Interviewer: How does an antibody grip a helical surface where greasy side chains sit among glutamates and lysines? That is the problem on this TusE/DsrC/DsvC family sulfur relay protein.

Target: MPTTTIAGRDIEVNDEGFLTDPAQWDEALGTELATLIGVEMTERHWEVVRFLRRDHAARGETPTLRRVSSEGGFPTKELFDLFPKKPAKKMSYVAGLPKPKGCV

Starting Fv: VH: EVQLVQSGAEVKKPGASVKVSCKASGYTITDYQMHWVRQAPGQGLEWIGYILPSFGYTTYRRKFQGRVTMTADTSTSTVYMELSSLRSEDTAVYYCARLKKLDGALVFGYWGQGTLVTVSS VL: DVQVTQSPSSLSASVGDRVTITCRSSQSLKNPFGNDRLSWYLHKPGKAPQLLIYEASNRASGVPDRFSGSGSGTDFTLTISSLQPEDFATYYCQQKGLGTYTFGQGTKVEIK

The predicted pose of the binder on its target:
């Protein structure tokens, strides 16, 4: 399994650089992942990430953009403002979760 | 607008500590990392580390680990960098810097005016 | 830590010359979204550093078009197409990546 060093830790990532084990993640690592992709985290960003982490823990799947909006109560427009261009992929990346199914 | 105003110049002896402040205005400091960068005379820019004030997370360049401590006081919108066990090679201008978002990238776009720390016997 | 190395460490040039500065990273600076995490800064004594180029090739607002950045992955170049008197400065590349931020050692540009 490929690894990379982030915040002084060796972490397991796939070929795209996504974490392969969600248990490796904490908010310090989330901050470093966010800065790597040009996202400056605010409290609203953390609310989204915490929803993703809780939903994944409960369901075993990374929520889609649609599910984050409908079940998380985050308007789709706001998700694009927080995570521009590829919100589903970016919020999953920052949350240390696999890409949602169907996401490229 | 975003402004970063640093404390004044310091003269210290080897073995002492120095604590430099960076008072931020024009934004909420818990929303952004605050970085510290220094430049010794005749040397290049050297990144020291950052603090994320929202939960006190810090990361430091390895050479400073164990000698540097960054803290934040959100009630005064001020970030501090303390460097201990000072040596003559720690003589430098110390800058606080905040990231600026440009078209999906984060860059050092906001800088304090710099604080000269002189370490001499 | 990811290291970035600049070349040359200094150069002397005349107004109007084309100046090229290189920056090499010990690891690829590409993120999972395809962007290179490399910036170029200009620094003059007594001033805060000034951003010139971000994400390897994008000029910051207000930066003259004689400044350009190129390269990808591990090898990057800053070019000043026609050196002007105000371009005397030290230039730094800076990587932003895997939990660390590193400046190159700097390239001092002096006029002949």
């Amino acid at each position: 399994m490929p690894t990379t060093t982030i915040a002084g830790r060796d972490i397991e990532v796939n070929d795209e650089g996504f974490l392969t084990d969600p248990a490796q993640w904490d908010e310090a690592l989330g901050t470093e992942l966010a800065t790597l992709i040009g996202v400056e985290m605010t409290e609203r960003h953390w609310e989204v990430v915490r929803f993703l982490r809780r939903d994944h823990a409960a369901r075993g799947e990374t929520p889609t953009l649609r599910r984050v909006s409908s079940e998380g109560g985050f308007p789709t427009k706001e998700l694009f403002d927080l995570f521009p261009k590829k919100p589903a992929k970016k919020m999953s990346y920052v949350a240390g979760l696999p890409k949602p199914k169907g996401c490229v | 607008e975003v402004q970063l105003v640093q404390s004044g110049a310091e003269v210290k002896k080897p073995g002492a500590s120095v604590k430099v402040s960076c008072k931020a205005s024009g934004y909420t400091i818990t929303d952004y990392q605050m970085h510290w960068v220094r430049q010794a005379p005749g040397q290049g820019l050297e990144w020291i580390g950052y603090i994320l004030p929202s939960f006190g997370y810090t990361t430091y360049r390895r050479k400073f680990q164990g000698r540097v401590t960054m803290t934040a006081d959100t009630s005064t919108s001020t970030v501090y960098m303390e460097l201990s066990s000072l040596r003559s090679e720690d003589t430098a201008v110390y800058y606080c810097a905040r990231l600026k978002k440009l078209d999906g990238a984060l860059v050092f776009g906001y800088w304090g005016q710099g604080t000269l720390v002189t370490v001499s016997s | 830590d990811v290291q970035v190395t600049q070349s040359p460490s200094s150069l002397s040039a005349s107004v109007g010359d084309r100046v090229t500065i290189t920056c090499r990273s010990s690891q690829s600076l590409k993120n999972p979204f395809g962007n290179d995490r490399l910036s170029w800064y200009l620094h003059k004594p007594g001033k805060a550093p000034q951003l010139l180029i971000y994400e390897a090739s994008n000029r910051a607002s207000g930066v003259p078009d004689r400044f350009s950045g190129s390269g990808s992955g591990t090898d990057f170049t800053l070019t000043i197409s026609s050196l002007q008197p105000e371009d005397f400065a030290t230039y730094y590349c800076q990587q932003k990546g895997l939990g660390t931020y590193t400046f190159g050692q700097g390239t001092k540009v002096e006029i002949k």

Designer: It has to cover the hydrophobic patches while accommodating the charges. Every structure and effect here is computed, not measured. Numbering is sequential along each chain; residues not marked heavy or light are the target's.

Interviewer: The first step changes heavy D to E at position 103 and L to H at 106, plus light F to Y at 33 and Y to M at 101. Heavy L106 touches T35, G38 and E40; light F33 lies against I37, K86, K89, K90 and Y93. Is binding unaffected?

Designer: No, predicted binding drops sharply. No reliable pose emerges to single out a cause.

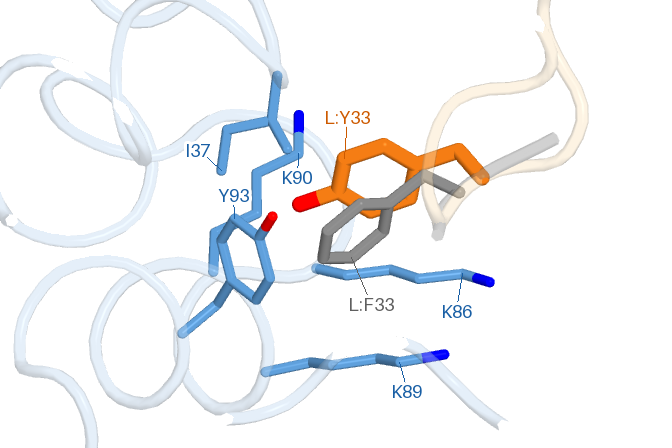
Light F to Y at position 33, overlaid on the earlier pose near I37 and Y93, with the old side chain gray, the new orange and the target blue. Here and below, any dashes link polar atoms that lie close in one sampled model; the discussion ignores those that don't recur across predictions.

Interviewer: Would heavy D to R at position 31 and Q to Y at 33 strengthen the grip? Both CDR-H1 residues graze E40.

Designer: No, the predicted grip weakens, with a pose too uncertain to explain why.

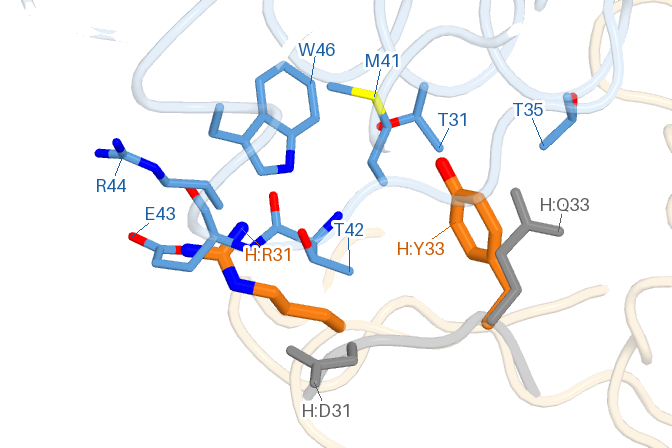
Heavy D to R at position 31 and Q to Y at 33, overlaid on the earlier pose near T31, T35 and M41.

Interviewer: Heavy Y32 rests on E40, as does heavy L106. Does Y to H at position 32 with L to P at 106 help or hurt?

Designer: It hurts in the prediction. Without a dependable pose, I can't blame either edit.

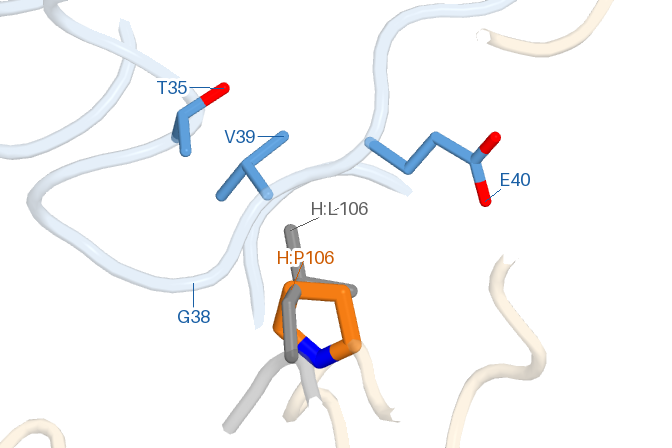
Heavy L to P at position 106, near T35, G38 and E40.

Interviewer: Label heavy Y to V at position 32 with L to W at 99, where leucine skims E40: gain, loss or neutral?

Designer: Neutral, as modelled. Heavy V32 hardly reaches E40, but heavy W99 meets T35, perhaps compensating. The starting design remains the incumbent.

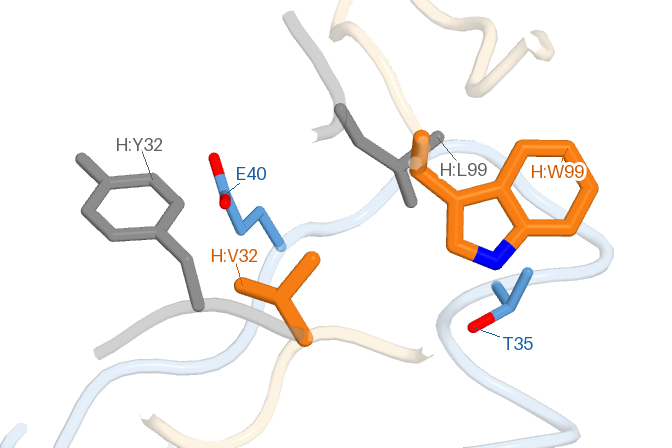
Heavy Y to V at position 32 and L to W at 99, near T35 and E40.

Interviewer: Would heavy K to Y at position 101, where lysine brushes G38, and light F to W at 33, against I37 and Y93, leave binding unaffected?

Designer: No, computed binding falls steeply, with no trustworthy pose. Both variants enlarging light F33 fare badly, possibly reflecting limited room.

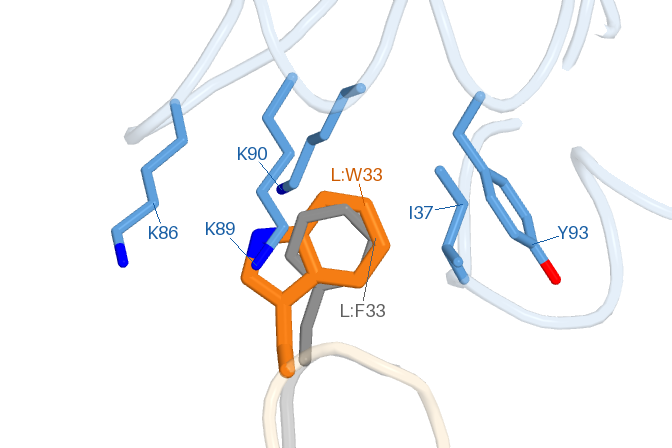
Light F to W at position 33, near I37, K89 and Y93.

Interviewer: Take heavy L to I at position 99 and G to N at 104, both marginal contacts, plus light P to F at 32 and R to K at 37. The proline touches E16 and Y93, the arginine L36. A stronger grip?

Designer: No, a much weaker one is predicted. The pose is unresolved, and so is the cause.

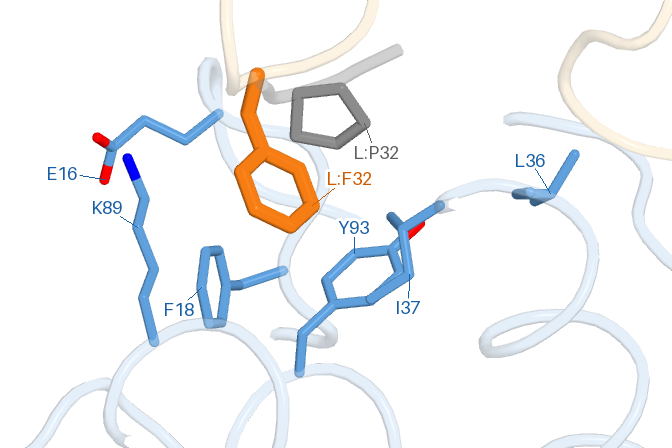
Light P to F at position 32, near E16, F18 and Y93.

Interviewer: Does heavy L to H at position 52 with A to D at 105 help or hurt? The leucine sits against T31; the alanine grazes G38.

Designer: It helps greatly in the prediction, becoming the incumbent. Heavy H52 only skims T31 and heavy D105 only skims G38, so the contacts don't explain it.

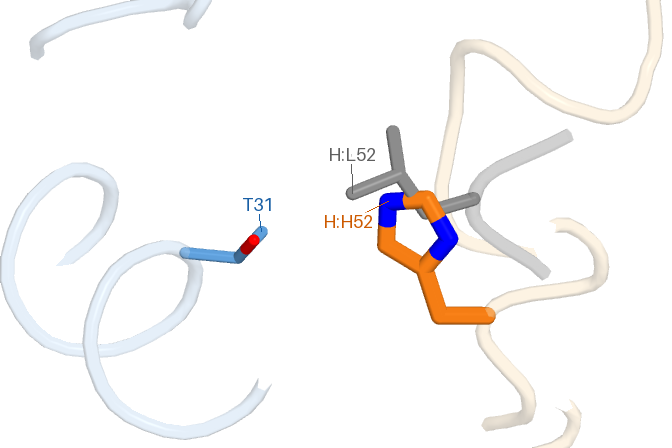
Heavy L to H at position 52, near T31.

Interviewer: Label heavy P to L at position 53, off the interface, with light L to I at 98, which brushes T4, T5, I6 and L36.

Designer: A predicted gain, and both edits stay. Light I98 brushes T5, I6, A7 and L36. Its branching may suit that strand, or removing proline may relax CDR-H2.

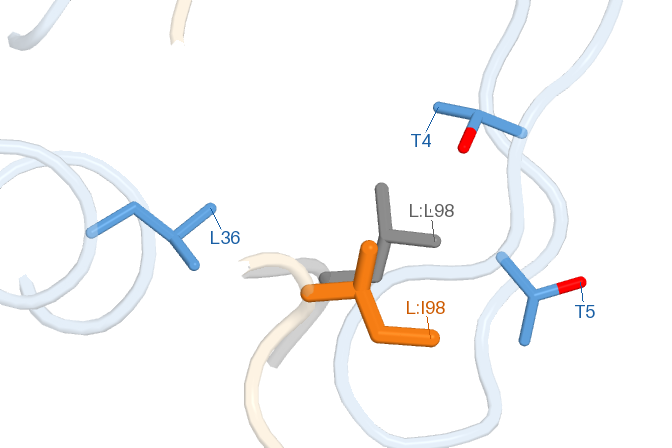
Light L to I at position 98, near T4, T5 and L36.

Interviewer: Is binding unaffected by heavy T to I at position 58 and G to N at 104, with light R to L at 37? The threonine lacks steady contacts, the glycine grazes I37 and G38, and the arginine hydrogen-bonds to the T35 and L36 backbone.

Designer: No, predicted binding rises, and all three carry forward. Light L37 keeps the L36 packing without those bonds, light K96 settles against T35 and L36, and heavy K101 bonds to the G38 backbone. Leucine may cover L36 more cheaply than a charged group that must shed water.

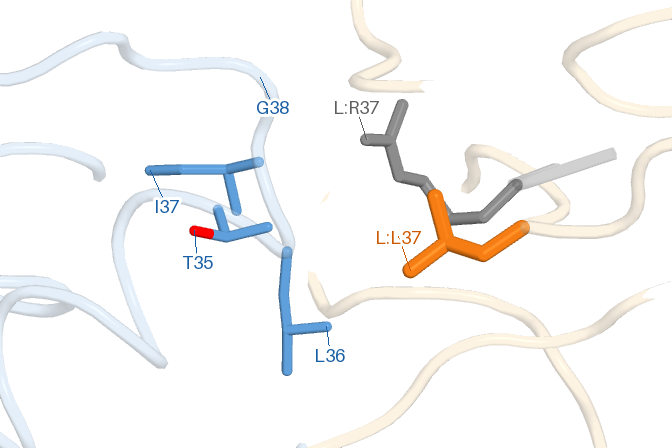
Light R to L at position 37, near T35 and L36.

Interviewer: Would heavy S to K at position 54 and Y to I at 57, plus light K to M at 96, strengthen the grip? The serine is free, the tyrosine covers A28, and the lysine has those new contacts.

Designer: No, the modelled grip weakens. Heavy I57 meets E27 and A28, but light M96 loses L36 and light I98 loses L33. Reduced hydrophobic cover may be responsible.

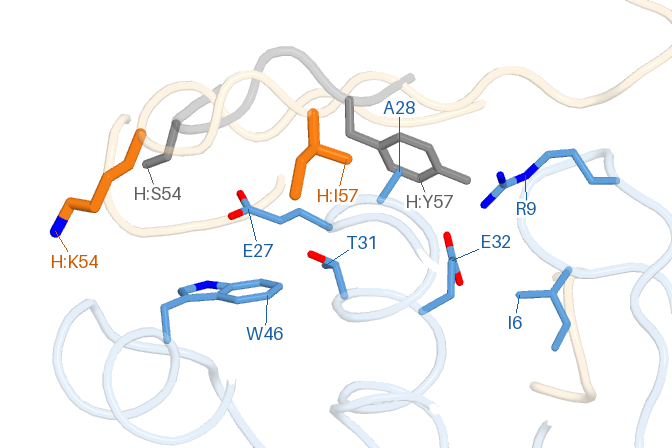
Heavy Y to I at position 57 and S to K at 54, near E27 and A28.

Interviewer: Consider heavy F to E at position 55, K to I at 101 and L to P at 106, plus light N to K at 58. The phenylalanine touches W46, both CDR-H3 residues contact G38 and E40, and the asparagine is free. Help or hurt?

Designer: It helps predicted binding and becomes the incumbent. Heavy I101 covers T35 and G38, heavy P106 meets T35, and heavy E55 meets T31, though close to the like-charged E27. Compact nonpolar packing may outweigh that repulsion. The same proline appears in an earlier loss, so its companions seem to matter.

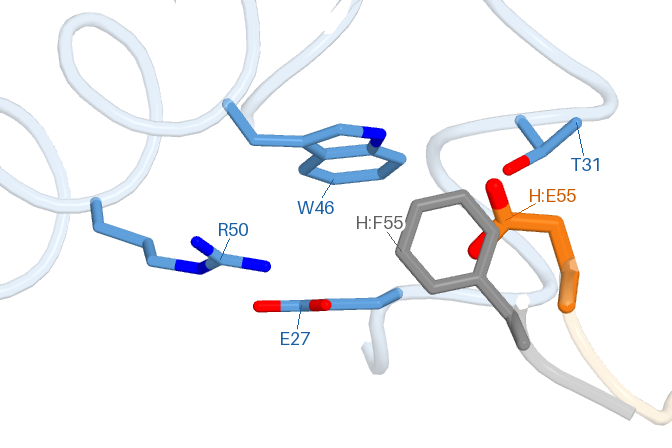
Heavy F to E at position 55, near E27, T31 and W46.

Interviewer: Label heavy I to V at position 29 and Y to I at 57, with light T to S at 100. Only the tyrosine makes steady contact, with A28.

Designer: Neutral in the prediction, so the incumbent stays. Heavy I57 reaches I6, A28 and E32, apparently an even trade for the ring.

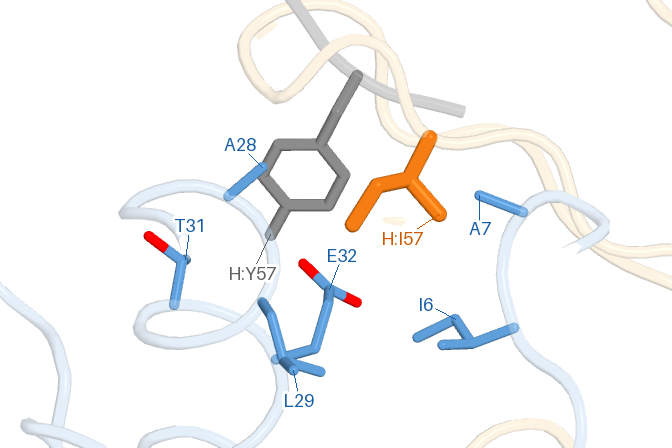
Heavy Y to I at position 57, near I6, A28 and E32.

Interviewer: Would heavy Y to L at position 57, over A28, and light F to G at 33, amid I37, Y93 and the target's lysines, leave binding unaffected?

Designer: No, predicted binding plunges. Heavy L57 finds I6, A7 and E32, but light G33 scarcely reaches K86 and K90, and light P32 loses E16, G17 and its backbone bond to K89. The likely cost is losing the ring that covers the lysines' hydrocarbon stems.

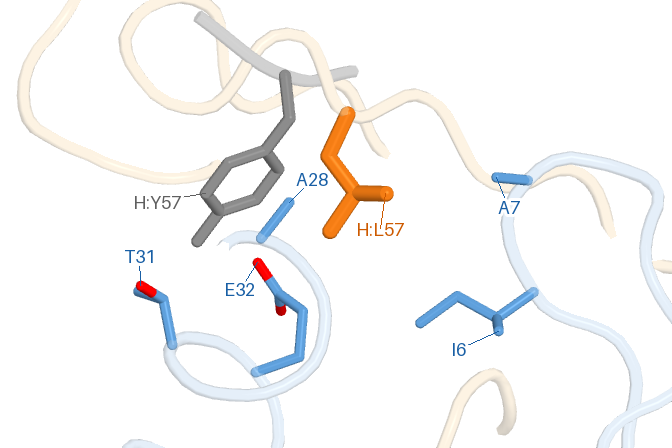
Heavy Y to L at position 57, near I6, A7 and E32.

Interviewer: Would heavy H to F at position 52 and Y to I at 57, with light G to Q at 97, tighten the grip? The histidine skims T31, the tyrosine covers A28, and the glycine grazes E32 and L36.

Designer: No, the computed grip weakens. Heavy F52 and I57 both press on T31, while light Q97 grazes L36. Since that isoleucine is tolerated earlier, I suspect the other edits.

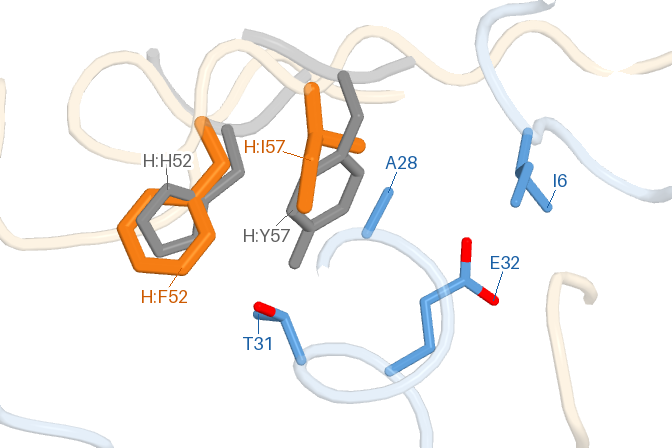
Heavy H to F at position 52 and Y to I at 57, near A28 and T31.

Interviewer: Does heavy Y to I at position 57, on A28, help or hurt alongside light K to A at 30, which lacks steady contacts?

Designer: Neither, as modelled. Heavy I57 covers A28 and T31, and heavy R62 bonds to the G8 backbone, without evident benefit.

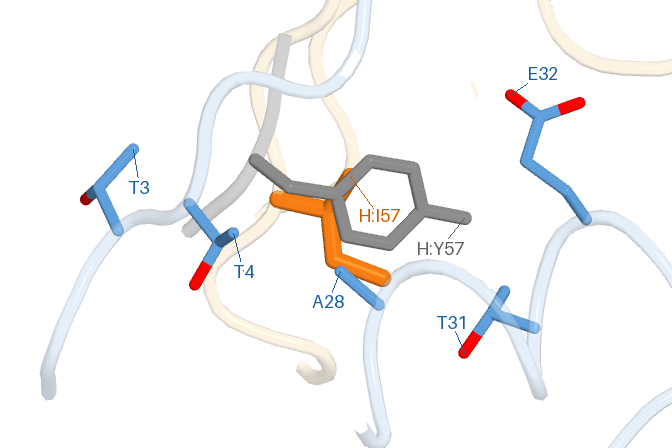
Heavy Y to I at position 57, near A28, T31 and E32.

Interviewer: Label heavy Y to K at position 57 and I to V at 58, with light L to I at 37. The old residues cover A28, brush A7 and cover L36, respectively.

Designer: A large predicted loss. Heavy K57 keeps A28, but heavy V58 loses contact, light I37 hardly reaches L36, and light P32 and F33 shed some packing. Branching nearer the backbone may unsettle CDR-L1, though that edit isn't isolated.

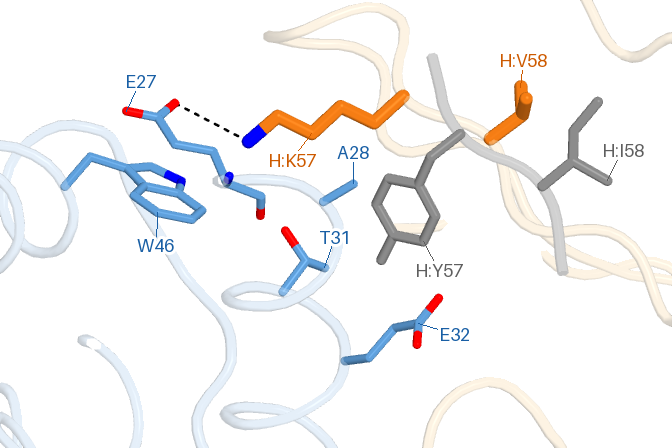
Heavy Y to K at position 57 and I to V at 58, near E27 and A28.

Interviewer: Is binding unaffected by heavy T to A at position 30, off the interface, and Y to I at 57, on A28?

Designer: Yes, predicted binding is essentially unchanged. Heavy I57 again covers A28 and T31, suggesting the ring is dispensable.

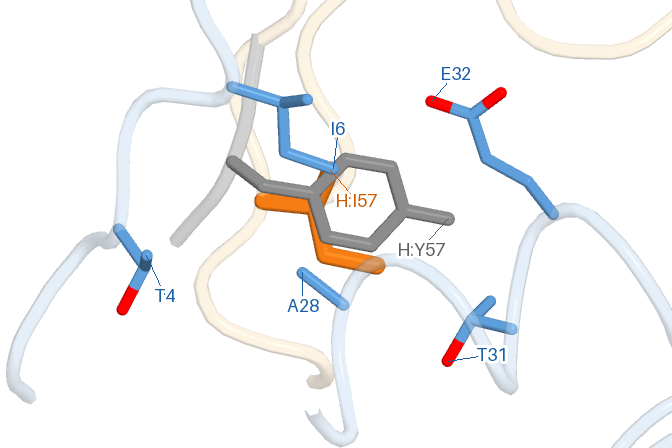
Heavy Y to I at position 57, near I6, A28 and T31.

Interviewer: Which design is best overall?

Designer: The incumbent from step eleven, predicted to bind far better than the start. It carries heavy H52, L53, E55, I58, I101, N104, D105 and P106, with light L37, K58 and I98.

Sequence: VH: EVQLVQSGAEVKKPGASVKVSCKASGYTITDYQMHWVRQAPGQGLEWIGYIHLSEGYITYRRKFQGRVTMTADTSTSTVYMELSSLRSEDTAVYYCARLKILDNDPVFGYWGQGTLVTVSS VL: DVQVTQSPSSLSASVGDRVTITCRSSQSLKNPFGNDLLSWYLHKPGKAPQLLIYEASKRASGVPDRFSGSGSGTDFTLTISSLQPEDFATYYCQQKGIGTYTFGQGTKVEIK

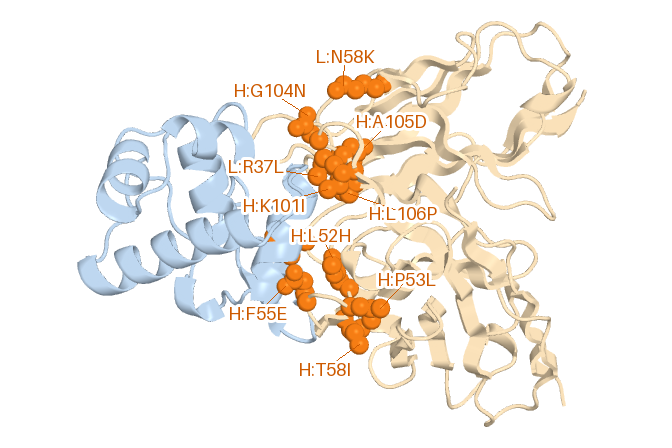
The final complex, with the target pale blue, the binder pale orange and changed side chains as orange spheres.

Interviewer: What does this target want from a binder?

Designer: The predictions favor closely fitted nonpolar side chains: light P32 and F33 around Y93, light L37 and I98 on L36, and heavy I101 and P106 on T35. Polar partners complete the interface, with heavy Y50 and light Y101 hydrogen-bonding to E32, light N31 to the L36 backbone, and heavy R62 forming a salt bridge with D10. Heavy H52 and D105 are favored together, for unclear reasons, and heavy position 57 accepts tyrosine or isoleucine.

Because the edits come in groups, individual credit remains an inference. Still, the predictions argue against resizing light F33, adding bulk at light P32, or loosening the cover over L36.